Engineer: The target is superoxide dismutase from a Rhodospirillaceae bacterium.

Target sequence: MKILAISKRPPGATADRLAALAVDEAARVWALQCEGTIREIYFCAERPAAVVILECADGDEARDILATLPMVEAGVLDFDILPLQPFDHYERLFRDEFKR

Starting binder: SIEELIKEVRAAIEKLSESQRILFEKALNALIKRYDNGEISDEEFIRMLRQALEFMKAFGEQQAV

Backbone model:
């Protein structure tokens, strides 16, 4: 299933700690992309947050996968995890209830 | 070519530490499998391979200090 993960900084995370882990973090993200576990990753344009789309079994697995990131292991990054479901409202375009 | 790029990536991996080599070899094999299965485009595959070279270059610079 698809999982949305949005990063957040725990209290006390410093820019120096993040910078020190940046290359190792990027390498682990690259490996997860190679395996097809991370499908998409972006930085938010207007806030200091990353957005990750994962493909795995459930939210608990997504949490376990993200825990392997060096910044999460170091306690300087955390994630809000939002399991996703398909958009199924396309069928409603053929129902009278949209004419309301 | 894609084949030449794969050879370049594998050659760069051989120069890494054991732990980094294991990481990149496993990831590269997974990427090749997905490419061969038609799960990723030529363009995305090439992009991912070039990213691997950039990461391994950055690791070398980081460890040289």
């Amino acid at each position: 299933m698809k999982i949305l993960a949005i990063s957040k900084r725990p209290p006390g995370a410093t820019a120096d700690r993040l910078a020190a882990l940046a290359v190792d973090e990027a390498a682990r993200v690259w490996a997860l992309q190679c395996e097809g576990t991370i499908r998409e990753i972006y930085f938010c344009a207007e806030r200091p947050a990353a957005v990750v789309i994962l493909e795995c079994a459930d939210g608990d697995e997504a949490r376990d996968i993200l825990a392997t990131l060096p910044m999460v292991e170091a306690g300087v990054l955390d994630f809000d995890i939002l399991p996703l479901q398909p958009f199924d409202h396309y069928e409603r375009l053929f129902r009278d209830e949209f004419k309301r | 070519s894609i084949e030449e790029l794969i050879k370049e990536v594998r050659a760069a991996i051989e120069k890494l530490s054991e732990s980094q080599r294991i990481l990149f070899e496993k990831a590269l094999n997974a990427l090749i499998k997905r490419y061969d299965n038609g799960e990723i485009s030529d363009e995305e595959f090439i992009r991912m391979l070039r990213q691997a070279l950039e990461f391994m270059k950055a690791f070398g610079e980081q460890q040289a200090v």

Analyst: All structures and outcomes here are computed predictions, not measurements.

Engineer: Would K26R/M48F/F59T hurt the binder's grip on the target?

Analyst: Yes, predicted binding weakens. In the starting design, Met48 lies against the target's Trp30, Gln33 and Cys34, Phe59 covers its Val23, Asp24 and Ala27, and Lys26 only grazes its Glu35. The variant cannot be placed reliably, so disturbing those nonpolar contacts is just a plausible cause.

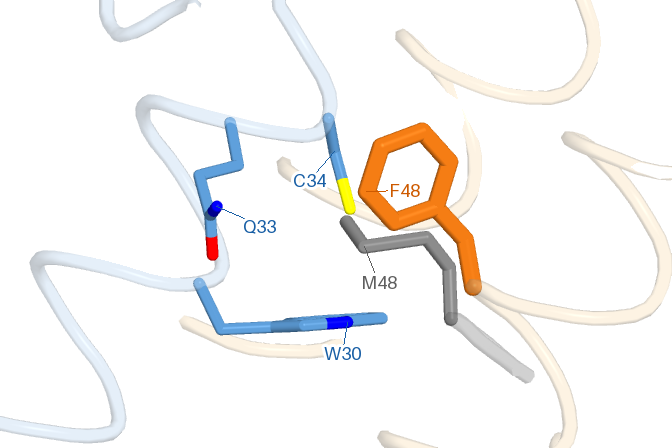
M48F beside target Trp30, Gln33 and Cys34, with the old side chain gray, the new one orange and target residues blue. These views use one predicted model apiece and draw its polar contacts as dashes; a bond that most other predictions lack is treated as absent in the text.

Engineer: Would the binder bind better or worse after L23T/K26N/A27Y?

Analyst: Far worse, by prediction, with no dependable pose. The binder's Leu23 and Lys26 are peripheral, but its Ala27 nestles against target Trp30, Ala31 and Cys34. A tyrosine ring may not fit there.

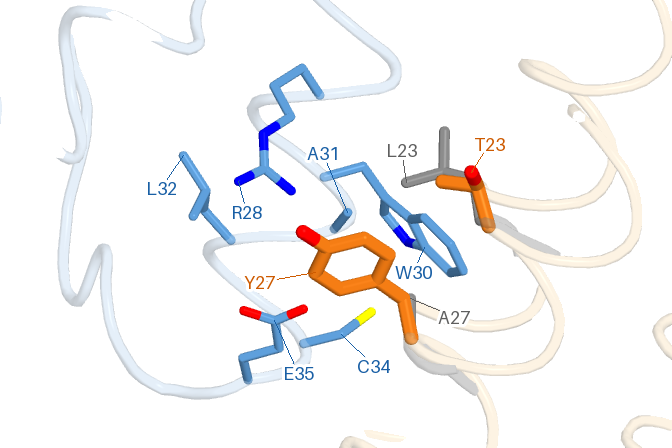
A27Y and L23T overlaid on the earlier pose, near target Arg28, Trp30, Ala31 and Cys34.

Engineer: Is binding preserved, improved or reduced following M48Q?

Analyst: Reduced, in the model, and the placement becomes uncertain. Glutamine is about as long as methionine but ends in a polar amide, which suggests that the surface around target Trp30 and Cys34 prefers a nonpolar partner.

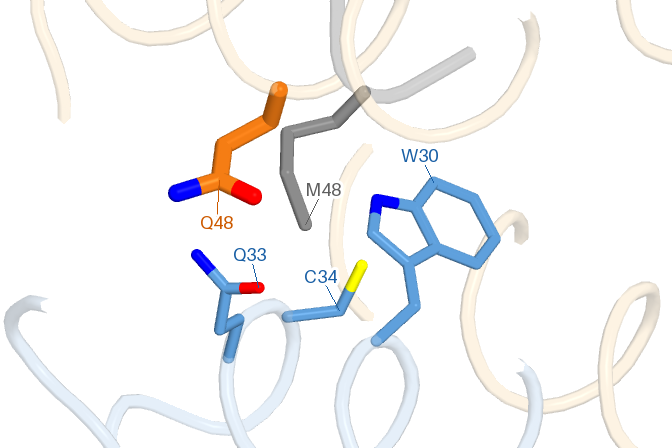
M48Q with target Trp30, Gln33 and Cys34.

Engineer: How does A27I/L31F/F55Y fare against the current lead?

Analyst: It is predicted to fare far worse, so the starting design stays ahead. All these side chains grow: binder position 27 beside target Trp30, Leu31 against target Cys34, and Phe55 over target Ala26 and Trp30. Crowding seems likely, but there is no trustworthy pose to show it.

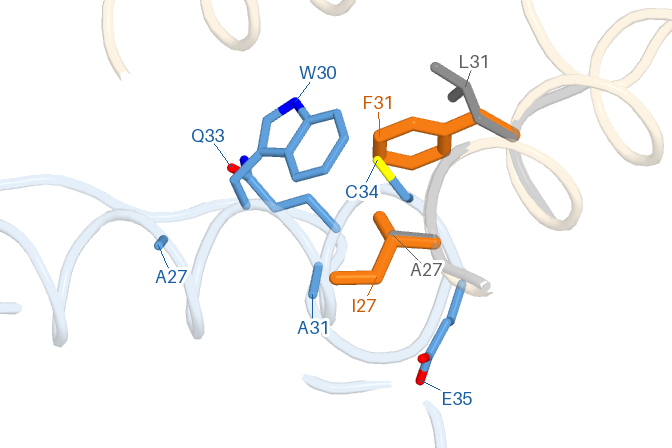
A27I and L31F overlaid on the earlier pose, near target Trp30, Ala31 and Cys34.

Engineer: Would L23F/F24H/A27G loosen the binder's hold?

Analyst: Yes, the expected hold is weaker and the pose unresolved. Binder Phe24 rests on target Ala27 and Trp30, and histidine makes that ring more polar. Glycine removes the methyl touching target Ala31 and Cys34, while position 23 gains bulk at the rim. Any of these could contribute.

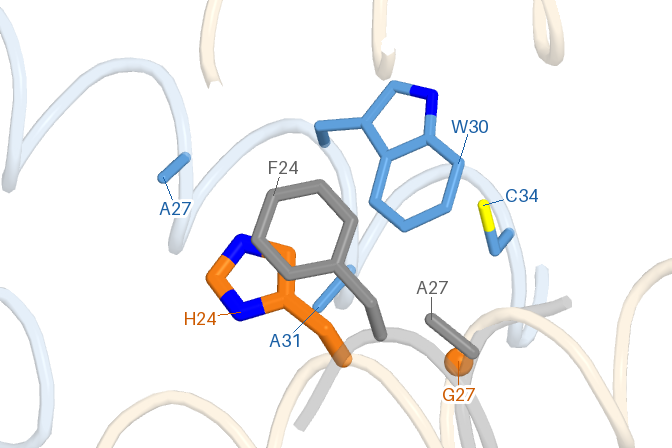
F24H and A27G with target Ala27, Trp30, Ala31 and Cys34.

Engineer: Better or worse after A27P/R47K/A52G?

Analyst: Better, according to the prediction, and this becomes the current lead. In binder helix 2, Pro27 keeps alanine's contacts with target Trp30, Ala31 and Cys34. In helix 3, Gly52 only brushes Trp30, where alanine sat against it, and position 47 makes no lasting contact either way. Proline's compact ring may fill its niche well, but both new interface residues usually destabilize helices, and the contacts don't explain the gain.

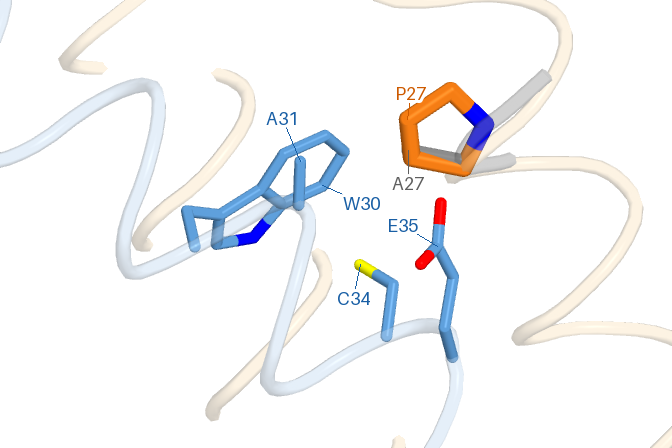
A27P with target Trp30, Ala31, Cys34 and Glu35.

Engineer: Does G52D/M56F/Q62T preserve, improve or reduce binding?

Analyst: It sharply reduces predicted binding, leaving no credible pose. In the current lead, Gly52 and Met56 border target Trp30, and Gln62 touches target Val23. A charge and a bulky ring may be hard to accommodate beside that tryptophan.

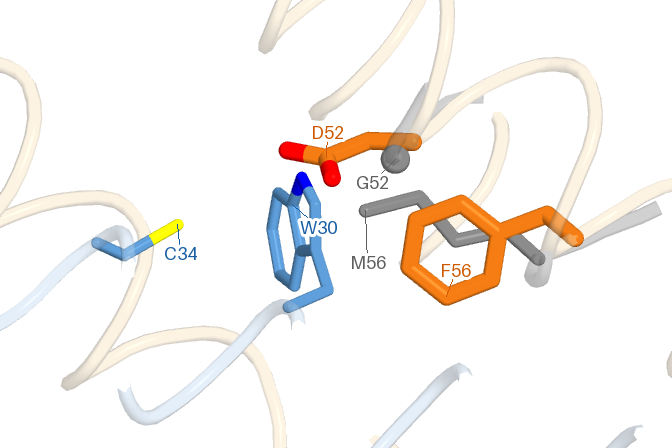
G52D and M56F overlaid on the earlier pose, near target Trp30 and Cys34.

Engineer: How does Q20K/F59Y compare with the current lead?

Analyst: It fares better in the model and takes over as the current lead. Binder Tyr59 keeps phenylalanine's contacts with target Val23, Asp24 and Ala27 and adds a hydrogen bond to Asp24. Position 20 has no steady partner before or after. The new hydroxyl is the likelier explanation, though it isn't tested alone.

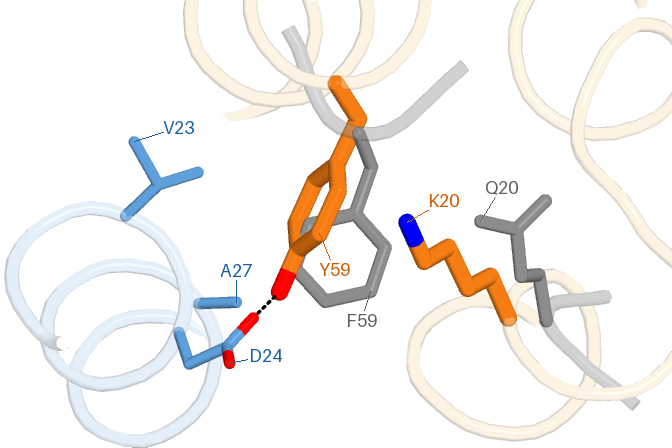
F59Y and Q20K with target Val23, Asp24 and Ala27.

Engineer: Would F24L/R34N/G52Y hurt the grip?

Analyst: Yes, badly, says the prediction, and no pose is convincing. Binder Arg34 hydrogen-bonds to the backbone of target Gln33 and Cys34 at the end of their helix, which asparagine may be too short to reach. Beside target Trp30, the variant also removes the Phe24 ring and adds a large one at position 52.

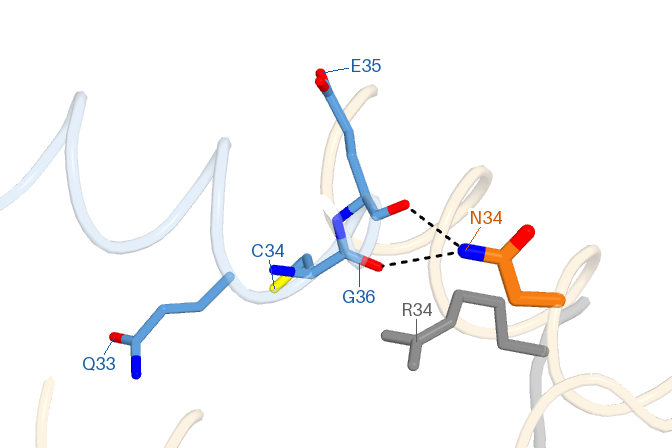
R34N with target Gln33, Cys34, Glu35 and Gly36.

Engineer: Would it bind better or worse with L28K/A30P/L31W?

Analyst: Much worse, as modelled, with the docking unclear. Binder Leu28 skims target Trp30, Ala30 meets target Glu35, and Leu31 meets target Cys34. Adding a charge, another proline and a large ring to this stretch could distort helix 2.

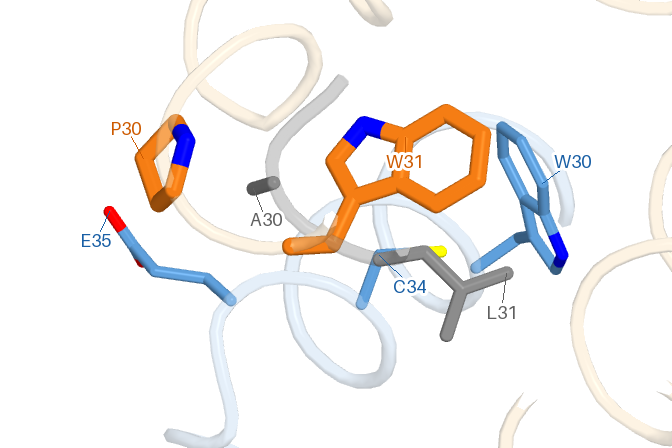
L31W and A30P with target Trp30, Cys34 and Glu35.

Engineer: Is binding preserved, improved or reduced following A30K/R34K/Y59I?

Analyst: Predicted binding is reduced. The pose shifts, and salt bridges form from binder Lys30 to target Glu35 and from binder Lys20 to target Asp24. Lys34 bonds to the target backbone at Cys34 and Glu35 instead of Gln33 and Cys34. But Ile59 retains only Val23, losing the Asp24 hydrogen bond, and Met48 slips off Trp30 and Cys34. The new charge pairs apparently don't make up for those losses.

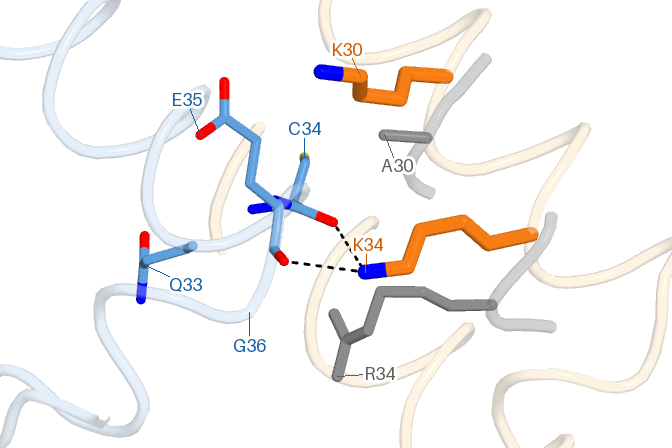
R34K and A30K with target Gln33, Cys34, Glu35 and Gly36.

Engineer: How does L31S fare against the current lead?

Analyst: Far worse, in the prediction. Serine still touches target Cys34, but binder Ala30 loses Glu35, Arg34 loses its bond to the Gln33 backbone, and Tyr59 loses target Ala27. Since this is a lone mutation, I infer that leucine's nonpolar bulk supports the wider interface.

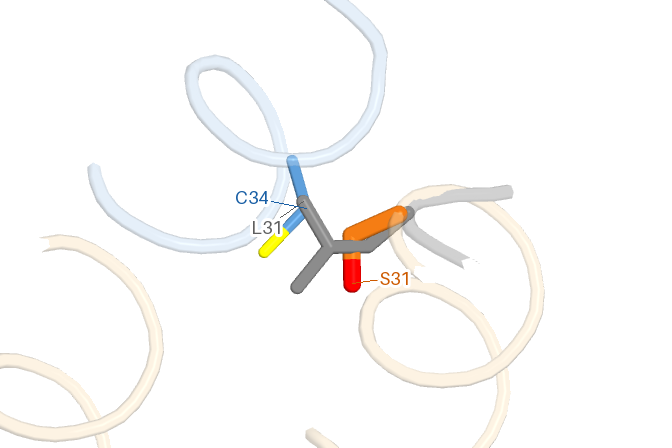
L31S with target Cys34.

Engineer: Would M48F on its own weaken the hold?

Analyst: Yes, the computed hold is weaker. Phe48 keeps the backbone hydrogen bond to target Trp30 and the contact with Gln33, but no longer nestles against Trp30 or Cys34. Binder Tyr59 also loses its close fit against Asp24. Being nonpolar seems insufficient here, and methionine's flexible shape probably matters too.

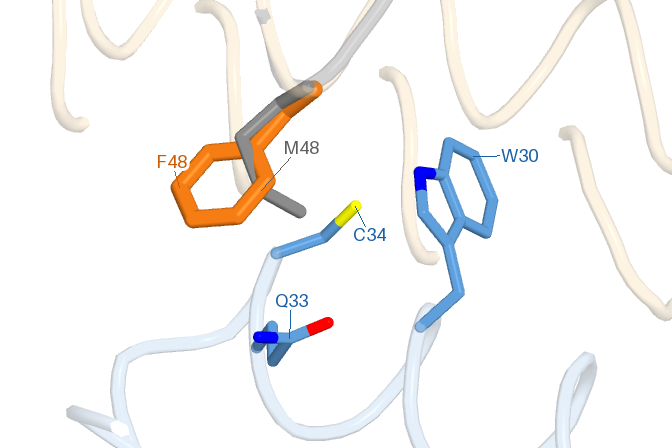
M48F with target Trp30, Gln33 and Cys34.

Engineer: Better or worse after P27Q/Y59L/Q62R?

Analyst: Predicted to be far worse. Binder Gln27 gains a hydrogen bond to target Glu35 but gives up Trp30. Leu59 holds only Val23, dropping target Asp24 and Ala27, and position 62 swaps a glancing contact with Val23 for one with Asp24. The added polar bond seems a poor trade.

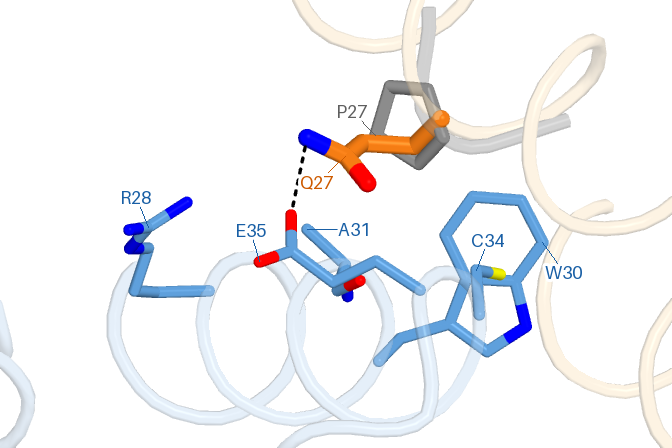
P27Q with target Trp30, Ala31, Cys34 and Glu35.

Engineer: Does R34E/F55E preserve, improve or reduce binding?

Analyst: It greatly reduces expected binding. Binder Glu34 loses arginine's backbone hydrogen bonds, even though arginine had sat near the like-charged target Arg39. Glu55 leaves Trp30 and only skirts Ala26 and other target residues. The pose shifts, pairing binder Lys20 with Asp24 but pulling Pro27 off Cys34 and Met48 off Trp30. Carboxylates probably suit neither backbone carbonyls nor a nonpolar patch.

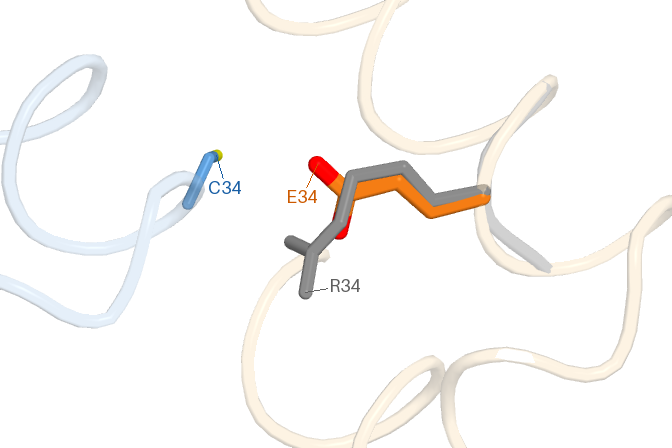
R34E near target Cys34, with the old binder overlaid on the new pose.

Engineer: How does F55I compare with the current lead?

Analyst: It fares far better in the prediction and becomes the current lead. Ile55 keeps target Ala26 and Trp30 and also reaches target Ala27. Binder Phe24 lets go of that alanine, but Ala58 and Gln62 settle against target Val23. The smaller, branched side chain may let helix 3 sit more snugly.

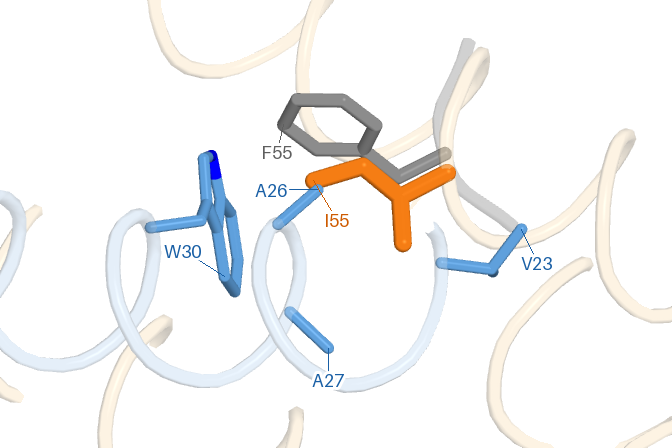
F55I with target Val23, Ala26, Ala27 and Trp30.

Engineer: Would R34F/G52Q hurt the grip?

Analyst: Yes, the modelled grip is much weaker, and the binder's position is in doubt. Phenylalanine's side chain cannot make Arg34's hydrogen bonds to the target backbone, and glutamine may crowd target Trp30. Their effects can't be separated.

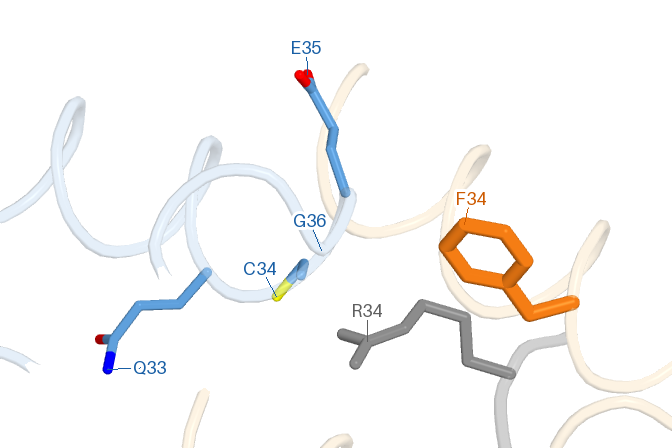
R34F with target Gln33, Cys34, Glu35 and Gly36.

Engineer: Would it bind better or worse after M48P/Y59I/Q62E?

Analyst: Worse, the model suggests. Binder Pro48 keeps the backbone hydrogen bond to target Trp30 but loses methionine's side-chain contacts. Ile59 again reaches only target Val23, without the Asp24 bond, while Glu62 touches Val23 as glutamine did. Lost coverage at positions 48 and 59 is the probable cost.

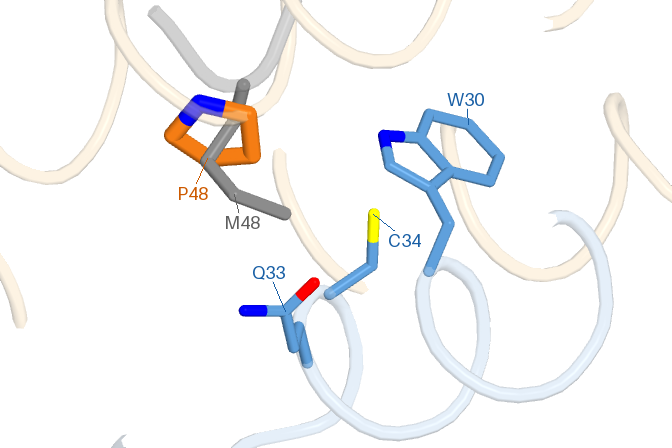
M48P with target Trp30, Gln33 and Cys34.

Engineer: Is binding preserved, improved or reduced following R34V/G52A/I55N?

Analyst: Strongly reduced, by prediction, with no reliable placement. Valine can't supply Arg34's hydrogen bonds, and asparagine puts a polar group where Ile55 met target Ala26, Ala27 and Trp30. Alanine at binder position 52 is tolerated in the starting design, so it is the weaker suspect.

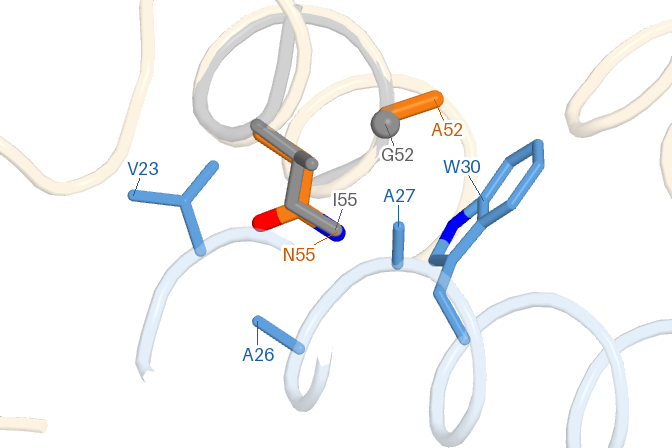
I55N and G52A overlaid on the earlier pose, near target Val23, Ala26, Ala27 and Trp30.

Engineer: Which design comes out best overall?

Analyst: The one carrying Q20K/A27P/R47K/A52G/F55I/F59Y. Its modelled interface is confident, and its predicted binding is far better than the starting design's.

Final binder: SIEELIKEVRAAIEKLSESKRILFEKPLNALIKRYDNGEISDEEFIKMLRQGLEIMKAYGEQQAV

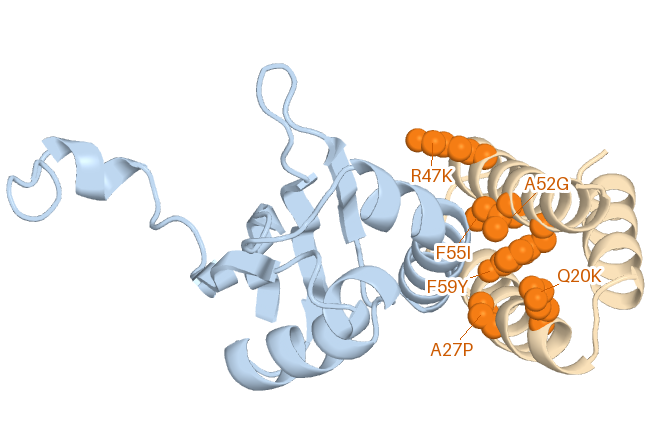
The final complex, with the target pale blue, the binder pale orange and side chains that differ from the start as orange spheres.

Engineer: What does this target want from a binder?

Analyst: The predictions favor a close, mostly nonpolar fit along the target helix from Val23 to Glu35, centered on Trp30. On the binder, that means Phe24 against Trp30, a compact residue such as proline at 27, leucine at 31 against Cys34, flexible methionine at 48, and isoleucine in preference to phenylalanine at 55. Hydrogen bonds flank this patch, from binder Arg34 to the target backbone at Gln33 and Cys34, and from binder Tyr59 to Asp24. Binder Ala58 and Gln62 help cover Val23.

The predictions disfavor polar replacements at binder positions 31 and 48, and a ring at 48. They also argue against bulk at 27 or 52, polar groups at 55, and replacing Arg34 or Tyr59, though that evidence comes from combined mutations. Salt bridges at the rim are not predicted to compensate for losing the fit around the target's Trp30.